Student: The target is a chorismate mutase domain-containing protein from Actinomycetota.

Target sequence: MTEAERQAKIQELRERVDEVDLELIRALSERAQIVQDLARIKFEAGVPIFDPKREEEILRRVVEQNPGPIYDSSMREIFELILHRIRDLEIQRGEFQR

Starting binder: SVAELEALVEYLLADFRGKRREVRRERREVRASGDRDEEELEVLARMDRRLTRYIDDLEQLRARIRAGEVSEEEADNLFDILLLFAQ

Modelled complex:
Amino acid sequence: MTEAERQAKIQELRERVDEVDLELIRALSERAQIVQDLARIKFEAGVPIFDPKREEEILRRVVEQNPGPIYDSSMREIFELILHRIRDLEIQRGEFQR
Amino acid sequence: SVAELEALVEYLLADFRGKRREVRRERREVRASGDRDEEELEVLARMDRRLTRYIDDLEQLRARIRAGEVSEEEADNLFDILLLFAQ
Repeated sequence: MTEAERQAKIQELRERVDEVDLELIRALSERAQIVQDLARIKFEAGVPIFDPKREEEILRRVVEQNPGPIYDSSMREIFELILHRIRDLEIQRGEFQR
Repeated sequence: SVAELEALVEYLLADFRGKRREVRRERREVRASGDRDEEELEVLARMDRRLTRYIDDLEQLRARIRAGEVSEEEADNLFDILLLFAQ
């Protein structure tokens, strides 16, 4: 394999990563929108918004459905950040700028 | 709005405190049983820690709201963030 061929393959794979990253961003944004819509329904109905048993079930399913190569423990940690949102409340000290 | 944020914060605090009481009741029942499940106890302990942290954060936010330290723009952003608890 020539150096030129190697560089072309690297660039192709980087472009594929960039495309997948856009899909991930869109999916996370859509997920957040669905969760917000769900919260508004629950809040207006006067039923509990937070369900910690549901959150544990989501994390269990994520591990079960993990195809790799990311380790189960790493995949669980990624989804814990998505679900738990601890960092969002830490921003409340006046750091809501981008 | 700030008024809407305060209402949601109060609602979530009541909800989270109720859930923590239930988790703590379940922990006592599992510990009292003759067939203790250490994995179930660890799950319940994690739930308690998360609920306690969220309650503390919400109490601090409520204190900021009551002190007039939350602008209308910040309140709208925080309202949207808090809706993300509804998995």

Tutor: Every structure here, and every gain, loss or tie, is computed rather than measured.

Student: The first design makes L8A and A86E. Binder Leu8 rests against target Phe43, and Ala86 against target Leu38 and Ala39. Is predicted binding up, down or flat?

Tutor: Down, with no reliable placement of the binder. Shortening the leucine or putting charge in a nonpolar spot could each be responsible. The start remains our reference, the best so far.

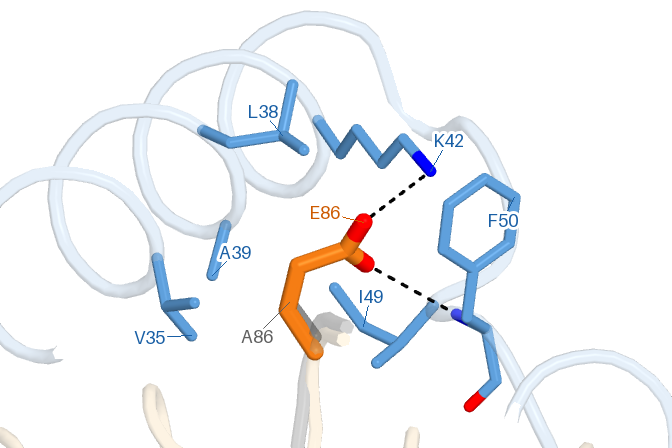
A86E near target Leu38 and Ala39, with the old side chain gray, the new one orange and target residues blue. These views use one predicted model apiece and draw its polar contacts as dashes; the text follows the consensus of the predictions, so the two can differ.

Student: Ile81 touches target Asp88, while Gln87 hydrogen-bonds to target Arg31. Are I81V and Q87F likely to strengthen binding?

Tutor: No, they probably weaken it. The complex is too uncertain to read, though phenylalanine's side chain cannot make that hydrogen bond.

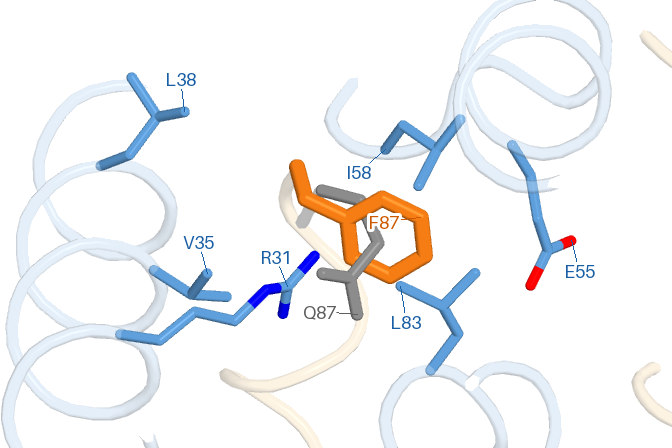
Q87F near target Arg31, Val35 and Glu55.

Student: Assess whether F85L and Q87N damage binding. Phe85 contacts target Phe50, and Gln87 reaches target Arg31, Val35, Glu55 and Leu83.

Tutor: They don't; predicted binding is stable, and the reference stays. Leu85 meets target Arg85, while Asn87 forms hydrogen bonds with target Ile49, Asp51 and Arg54. Binder Asp15 and Lys19 lose their bonds to the target backbone, perhaps cancelling any gain.

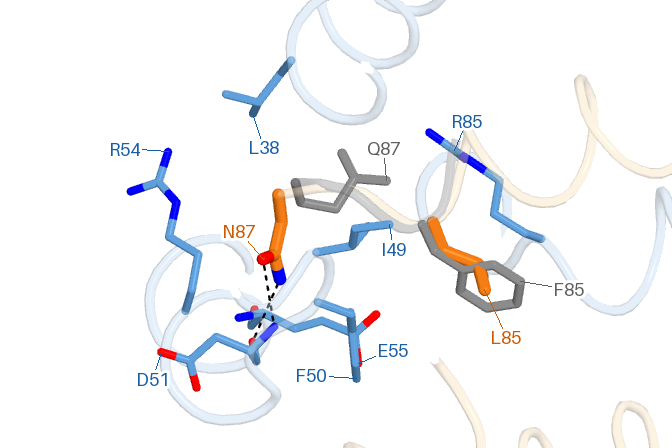
Q87N and F85L with target Ile49, Asp51, Arg54 and Arg85.

Student: Leu51 touches target Phe50, and Leu83 lies against target Gln36, Ala39 and Arg40. Up, down or flat after L51I and L83D?

Tutor: Down, by prediction, and no trustworthy arrangement emerges. Aspartate may suit a leucine's site poorly even beside arginine, but L51I could also contribute.

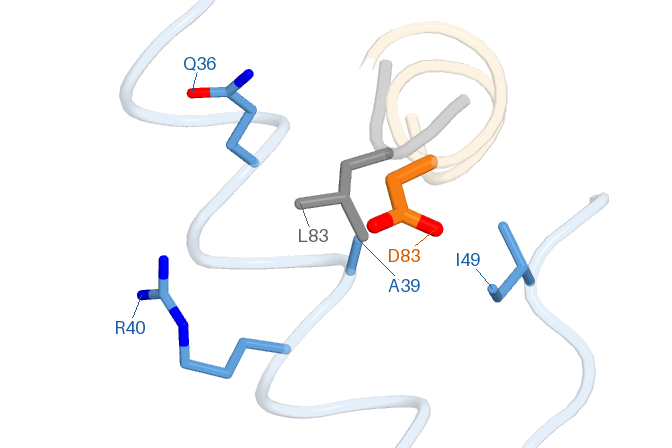
L83D beside target Gln36, Ala39 and Arg40.

Student: Tyr11 lies along target Phe43, Gly46 and Ile49, bonding to the backbone of Gly46 and Val47. Is Y11H, with Q87N again replacing the Arg31 partner, likely to strengthen binding?

Tutor: Yes, a large gain is predicted, making this the reference. His11 keeps the Val47 bond, Asn87 repeats its bonds to the target loop and Arg54, and binder Tyr54 gains one to target Arg87. The compact, polar ring may suit this loop, but neither substitution is isolated.

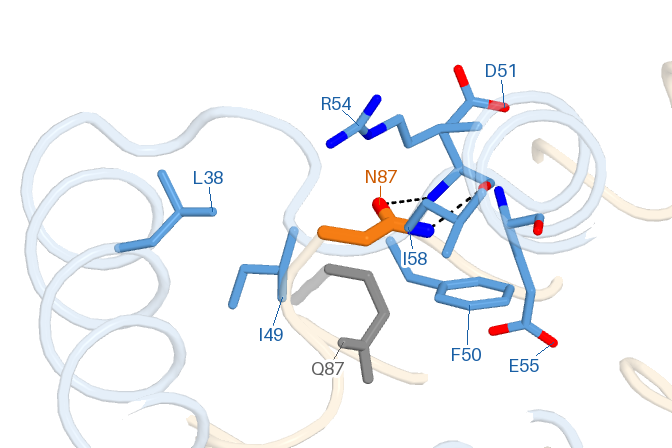
Q87N among target Ile49, Phe50, Asp51 and Arg54.

Student: Assess whether K19Q, M47A, Y54W and Q60V damage binding. On the target, Lys19 touches Pro52, Met47 covers Pro52, Lys53 and Glu56, and Tyr54 meets Phe50 and Arg87. Gln60 has no lasting partner.

Tutor: They do; predicted binding suffers. Gln19 bonds to the target backbone, but Ala47 loses methionine's contacts, Trp54 lacks the Arg87 bond, and binder Asp15 loses its backbone bonds. Any of these losses might matter.

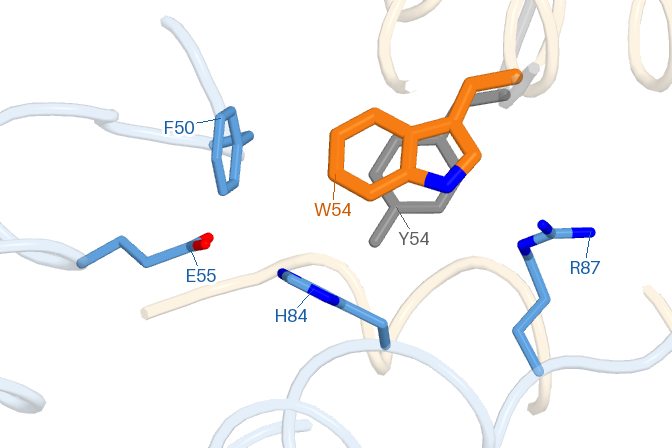
Y54W near target Phe50, His84 and Arg87.

Student: His11 and Asn87 bond to the target loop, Val23 grazes target Pro52, and Ala86 sits by target Leu38. Up, down or flat after H11W, V23M, A86Y and N87K?

Tutor: Sharply down in the prediction, with no dependable binding geometry. All four side chains grow, so crowding is plausible.

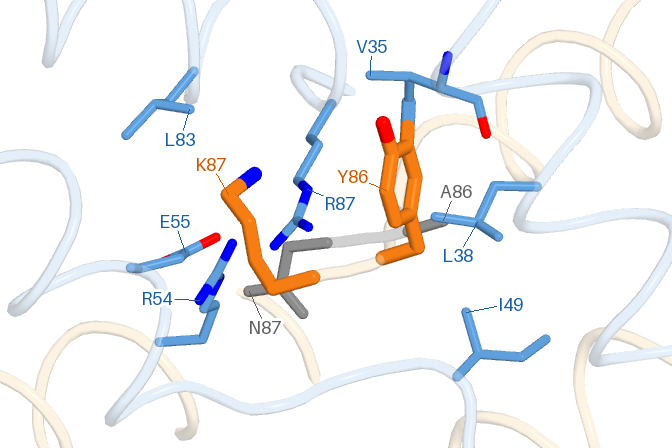
N87K and A86Y near target Val35, Leu38 and Arg54.

Student: Lys19 touches target Pro52. Is K19N likely to strengthen binding?

Tutor: No, it is probably neutral, so it isn't kept. Asn19 bonds to the backbone of target Phe50 while binder Asp15 loses that bond, apparently an even trade.

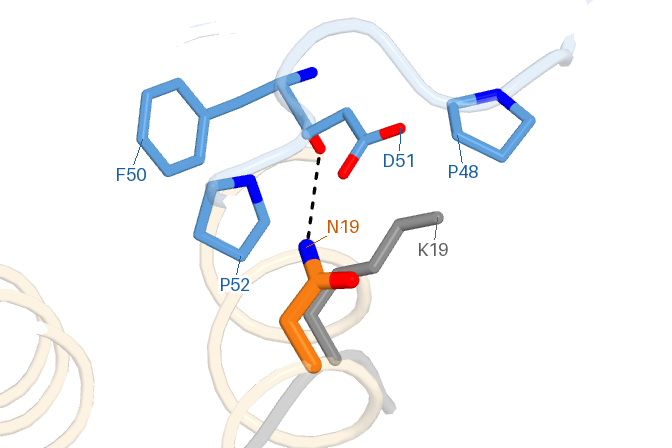
K19N beside target Phe50 and Pro52.

Student: Assess whether H11L, M47V, R50S and I81L damage binding. His11 bonds to target Val47, Met47 spans target Pro52, Lys53 and Glu56, Arg50 bonds to target His84, and Ile81 touches target Arg87.

Tutor: They do; predicted binding suffers badly. Leu11 loses the backbone bond, Val47 retains only Pro52, Ser50 hardly reaches His84, and Leu81 moves to target Leu89. Binder Asp15's bonds disappear too, so the loss may be cumulative.

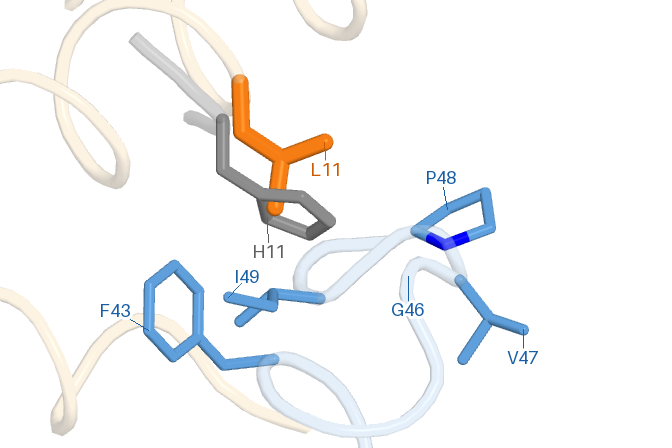
H11L beside target Phe43, Val47 and Ile49.

Student: Leu51 nestles against target Phe50 and Pro52. Up, down or flat after L51R?

Tutor: Far down, as computed, and the binder finds no convincing position. A long, charged side chain probably cannot replace leucine against those nonpolar rings.

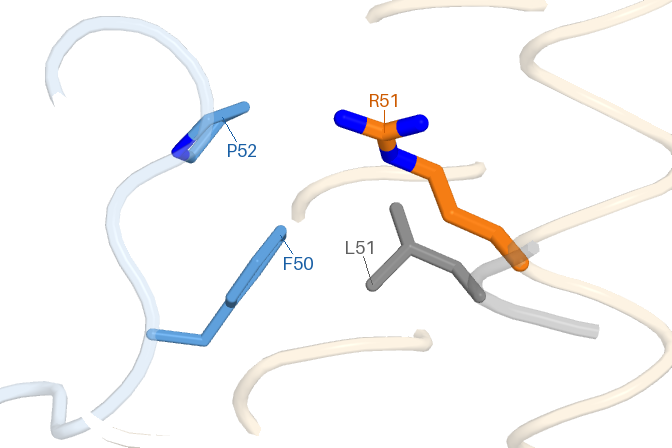
L51R near target Phe50 and Pro52.

Student: Asp15 touches target Pro48 and bonds to the backbone of Ile49 and Phe50. Is D15L likely to strengthen binding?

Tutor: No, it probably weakens it greatly. Leu15 touches Pro48 and Phe50, but both bonds vanish, as does binder His11's bond to target Val47. The exposed backbone seems to need a polar partner.

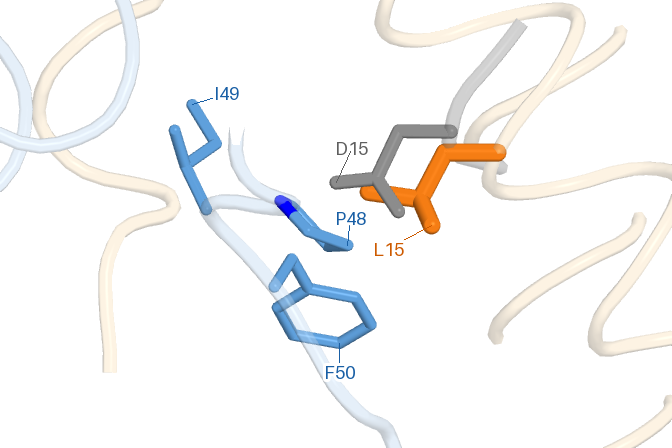
D15L against target Pro48, Ile49 and Phe50.

Student: Assess whether K19E, at the lysine touching target Pro52, damages binding.

Tutor: It doesn't; predicted binding improves, giving a new reference. Glu19 touches target Phe50 as well, and binder Asn87 gains bonds to target Arg31 and Glu55. Salt bridges to target Lys53 and Glu56 disappear, however, so the contacts don't clearly explain the gain.

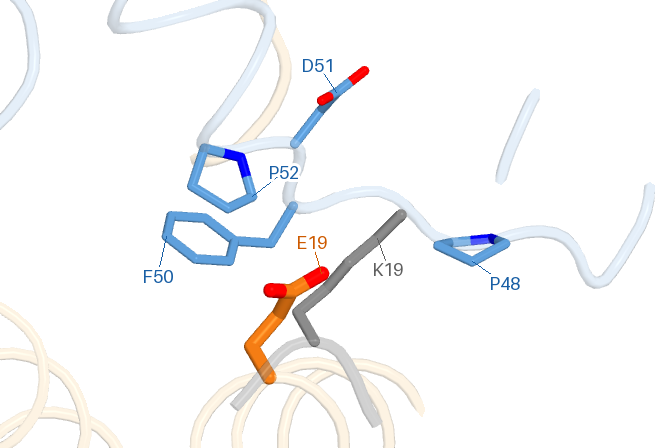
K19E near target Phe50, Asp51 and Pro52.

Student: Phe16 touches target Phe50, Asp57 target Ile91, and Leu83 target Gln36, Ala39 and Arg40, while Gln60 is free. Up, down or flat after F16Y, D57Q, Q60N and L83T?

Tutor: Steeply down, by prediction, with no credible complex to inspect. Leu83 again becomes smaller and polar, which is suggestive, but three other substitutions accompany it.

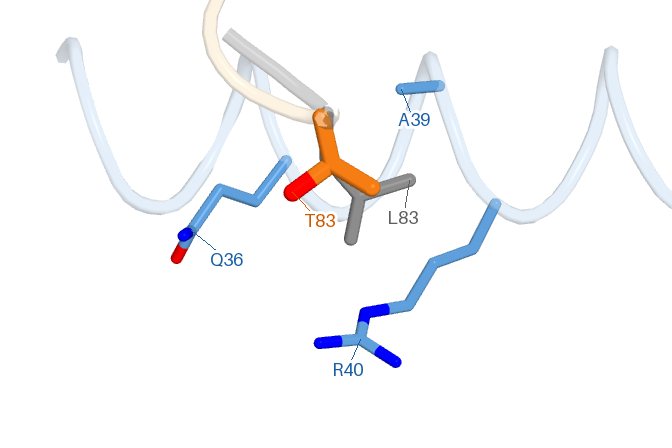
L83T beside target Gln36, Ala39 and Arg40.

Student: Gln60 makes no consistent target contact. Is Q60R alone likely to strengthen binding?

Tutor: No, it is probably neutral. Arginine finds no stable partner either, which likely explains the tie, and the reference stands.

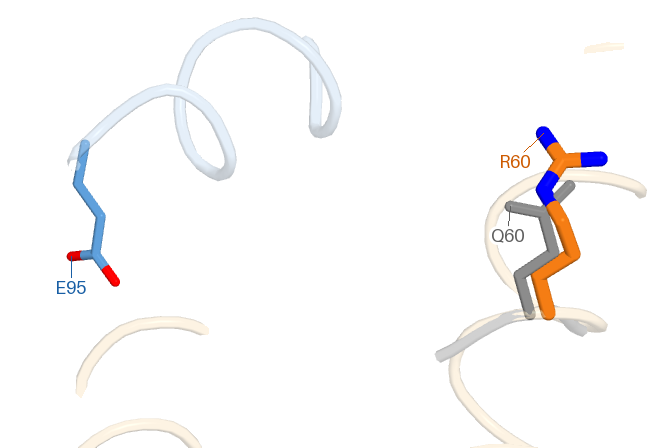
Q60R with target Glu95.

Student: Assess whether L51V, R53I, D80W and L84D damage binding. Leu51 touches target Phe50, Arg53 and Asp80 form salt bridges with target Asp88 and Arg40 respectively, and Leu84 contacts target Ala32 and Gln36.

Tutor: They do; predicted binding suffers heavily. Val51 still reaches Phe50, but both salt bridges go, and Asp84 trades nonpolar contact for a bond to Gln36. The cost may be shared.

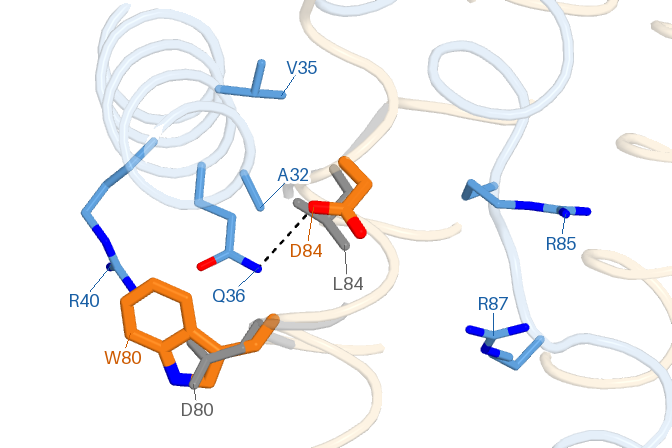
L84D and D80W near target Ala32, Gln36 and Arg40.

Student: Asp15 still bonds to the backbone of target Ile49 and Phe50. Up, down or flat after D15V?

Tutor: Far down in the prediction. Val15 touches target Pro48 and Phe50 without those bonds, and the binder shifts. As with leucine, nonpolar contact seems a poor replacement.

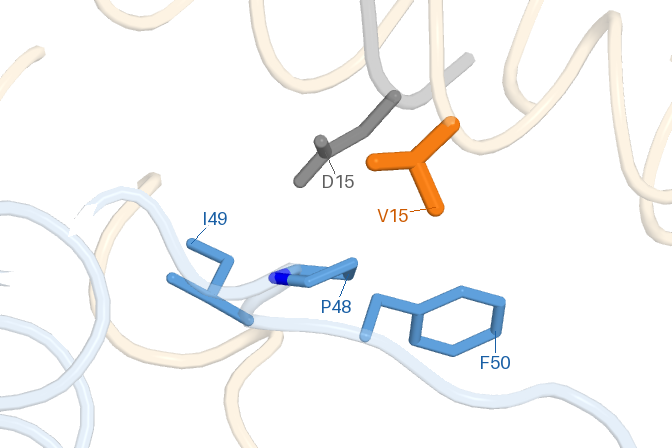
D15V against target Pro48, Ile49 and Phe50.

Student: Are D15N, R64M, F79Y and I81T likely to strengthen binding? Asp15 holds that backbone, Arg64 has no regular partner, Phe79 touches target Phe43, and Ile81 meets target Arg87 and Glu90.

Tutor: Yes, likely, and this becomes the reference. The binder shifts, but Asn15 keeps both bonds, suggesting that hydrogen bonding matters more there than charge. Met64 reaches target Ile91, Tyr79 stays on Phe43, and Thr81 touches target Arg87 and Leu89. No single substitution can take the credit.

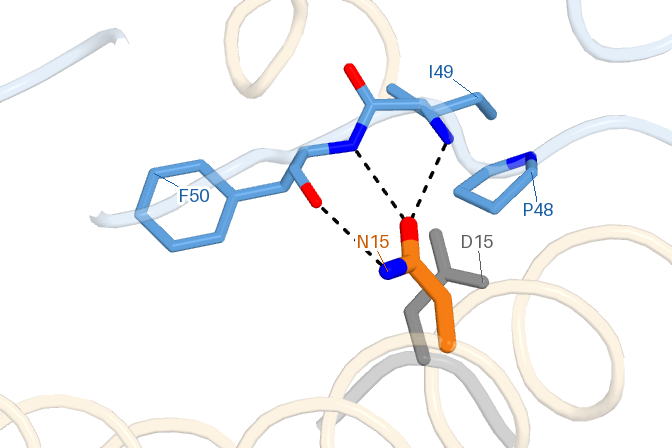
D15N beside target Pro48, Ile49 and Phe50.

Student: Asn87 touches target Phe50 and bonds to target Asp51, Arg54 and Glu55. Up, down or flat after N87Q?

Tutor: Down, as modelled. Gln87 reaches target Arg31 and keeps the Arg54 bond, but leaves Phe50 and Asp51. The shorter amide seems better placed for the loop.

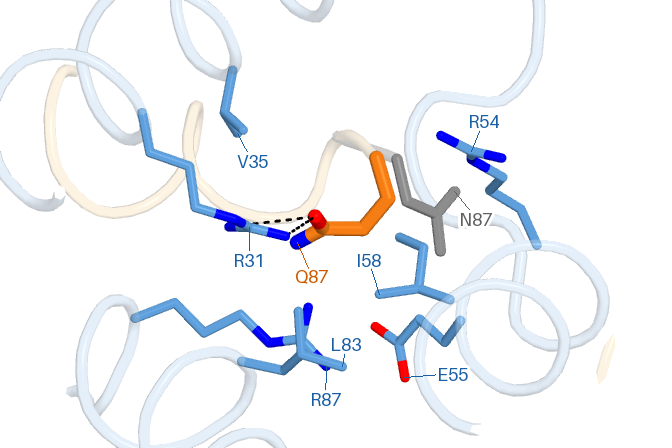
N87Q among target Arg31, Arg54 and Glu55.

Student: Which design is best overall?

Tutor: The one carrying Y11H, D15N, K19E, R64M, F79Y, I81T and Q87N. It is predicted to bind far better than the start, with a confidently modelled interface.

Final sequence: SVAELEALVEHLLANFRGERREVRRERREVRASGDRDEEELEVLARMDRRLTRYIDDLEQLRAMIRAGEVSEEEADNLYDTLLLFAN

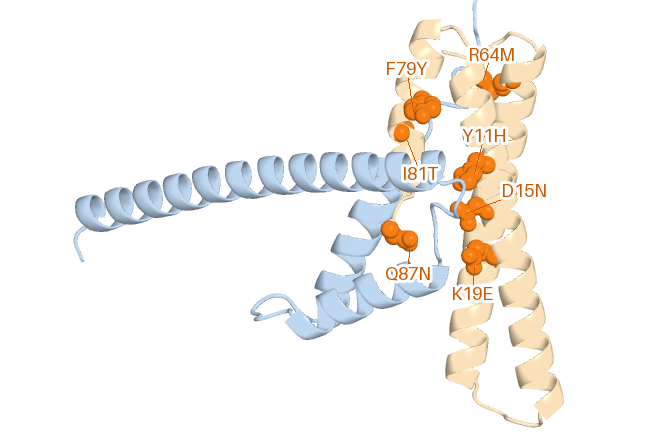
The final complex, with the target pale blue, the binder pale orange and side chains that differ from the start as orange spheres.

Student: What does this target want from a binder?

Tutor: The predictions favor hydrogen bonds to the backbone of its Val47 to Asp51 loop, from binder His11, asparagine or aspartate at 15, and Asn87. Around these, they favor nonpolar contact: binder Phe16 and Leu51 on target Phe50, and Met47 on target Pro52. Glutamate is preferred at binder position 19, for unclear reasons.

On weaker evidence from combined substitutions, they favor binder Leu83, Leu84 and a small Ala86 against the target helix from Ala32 to Arg40. They disfavor leucine or valine at binder position 15, arginine at 51 and glutamine at 87.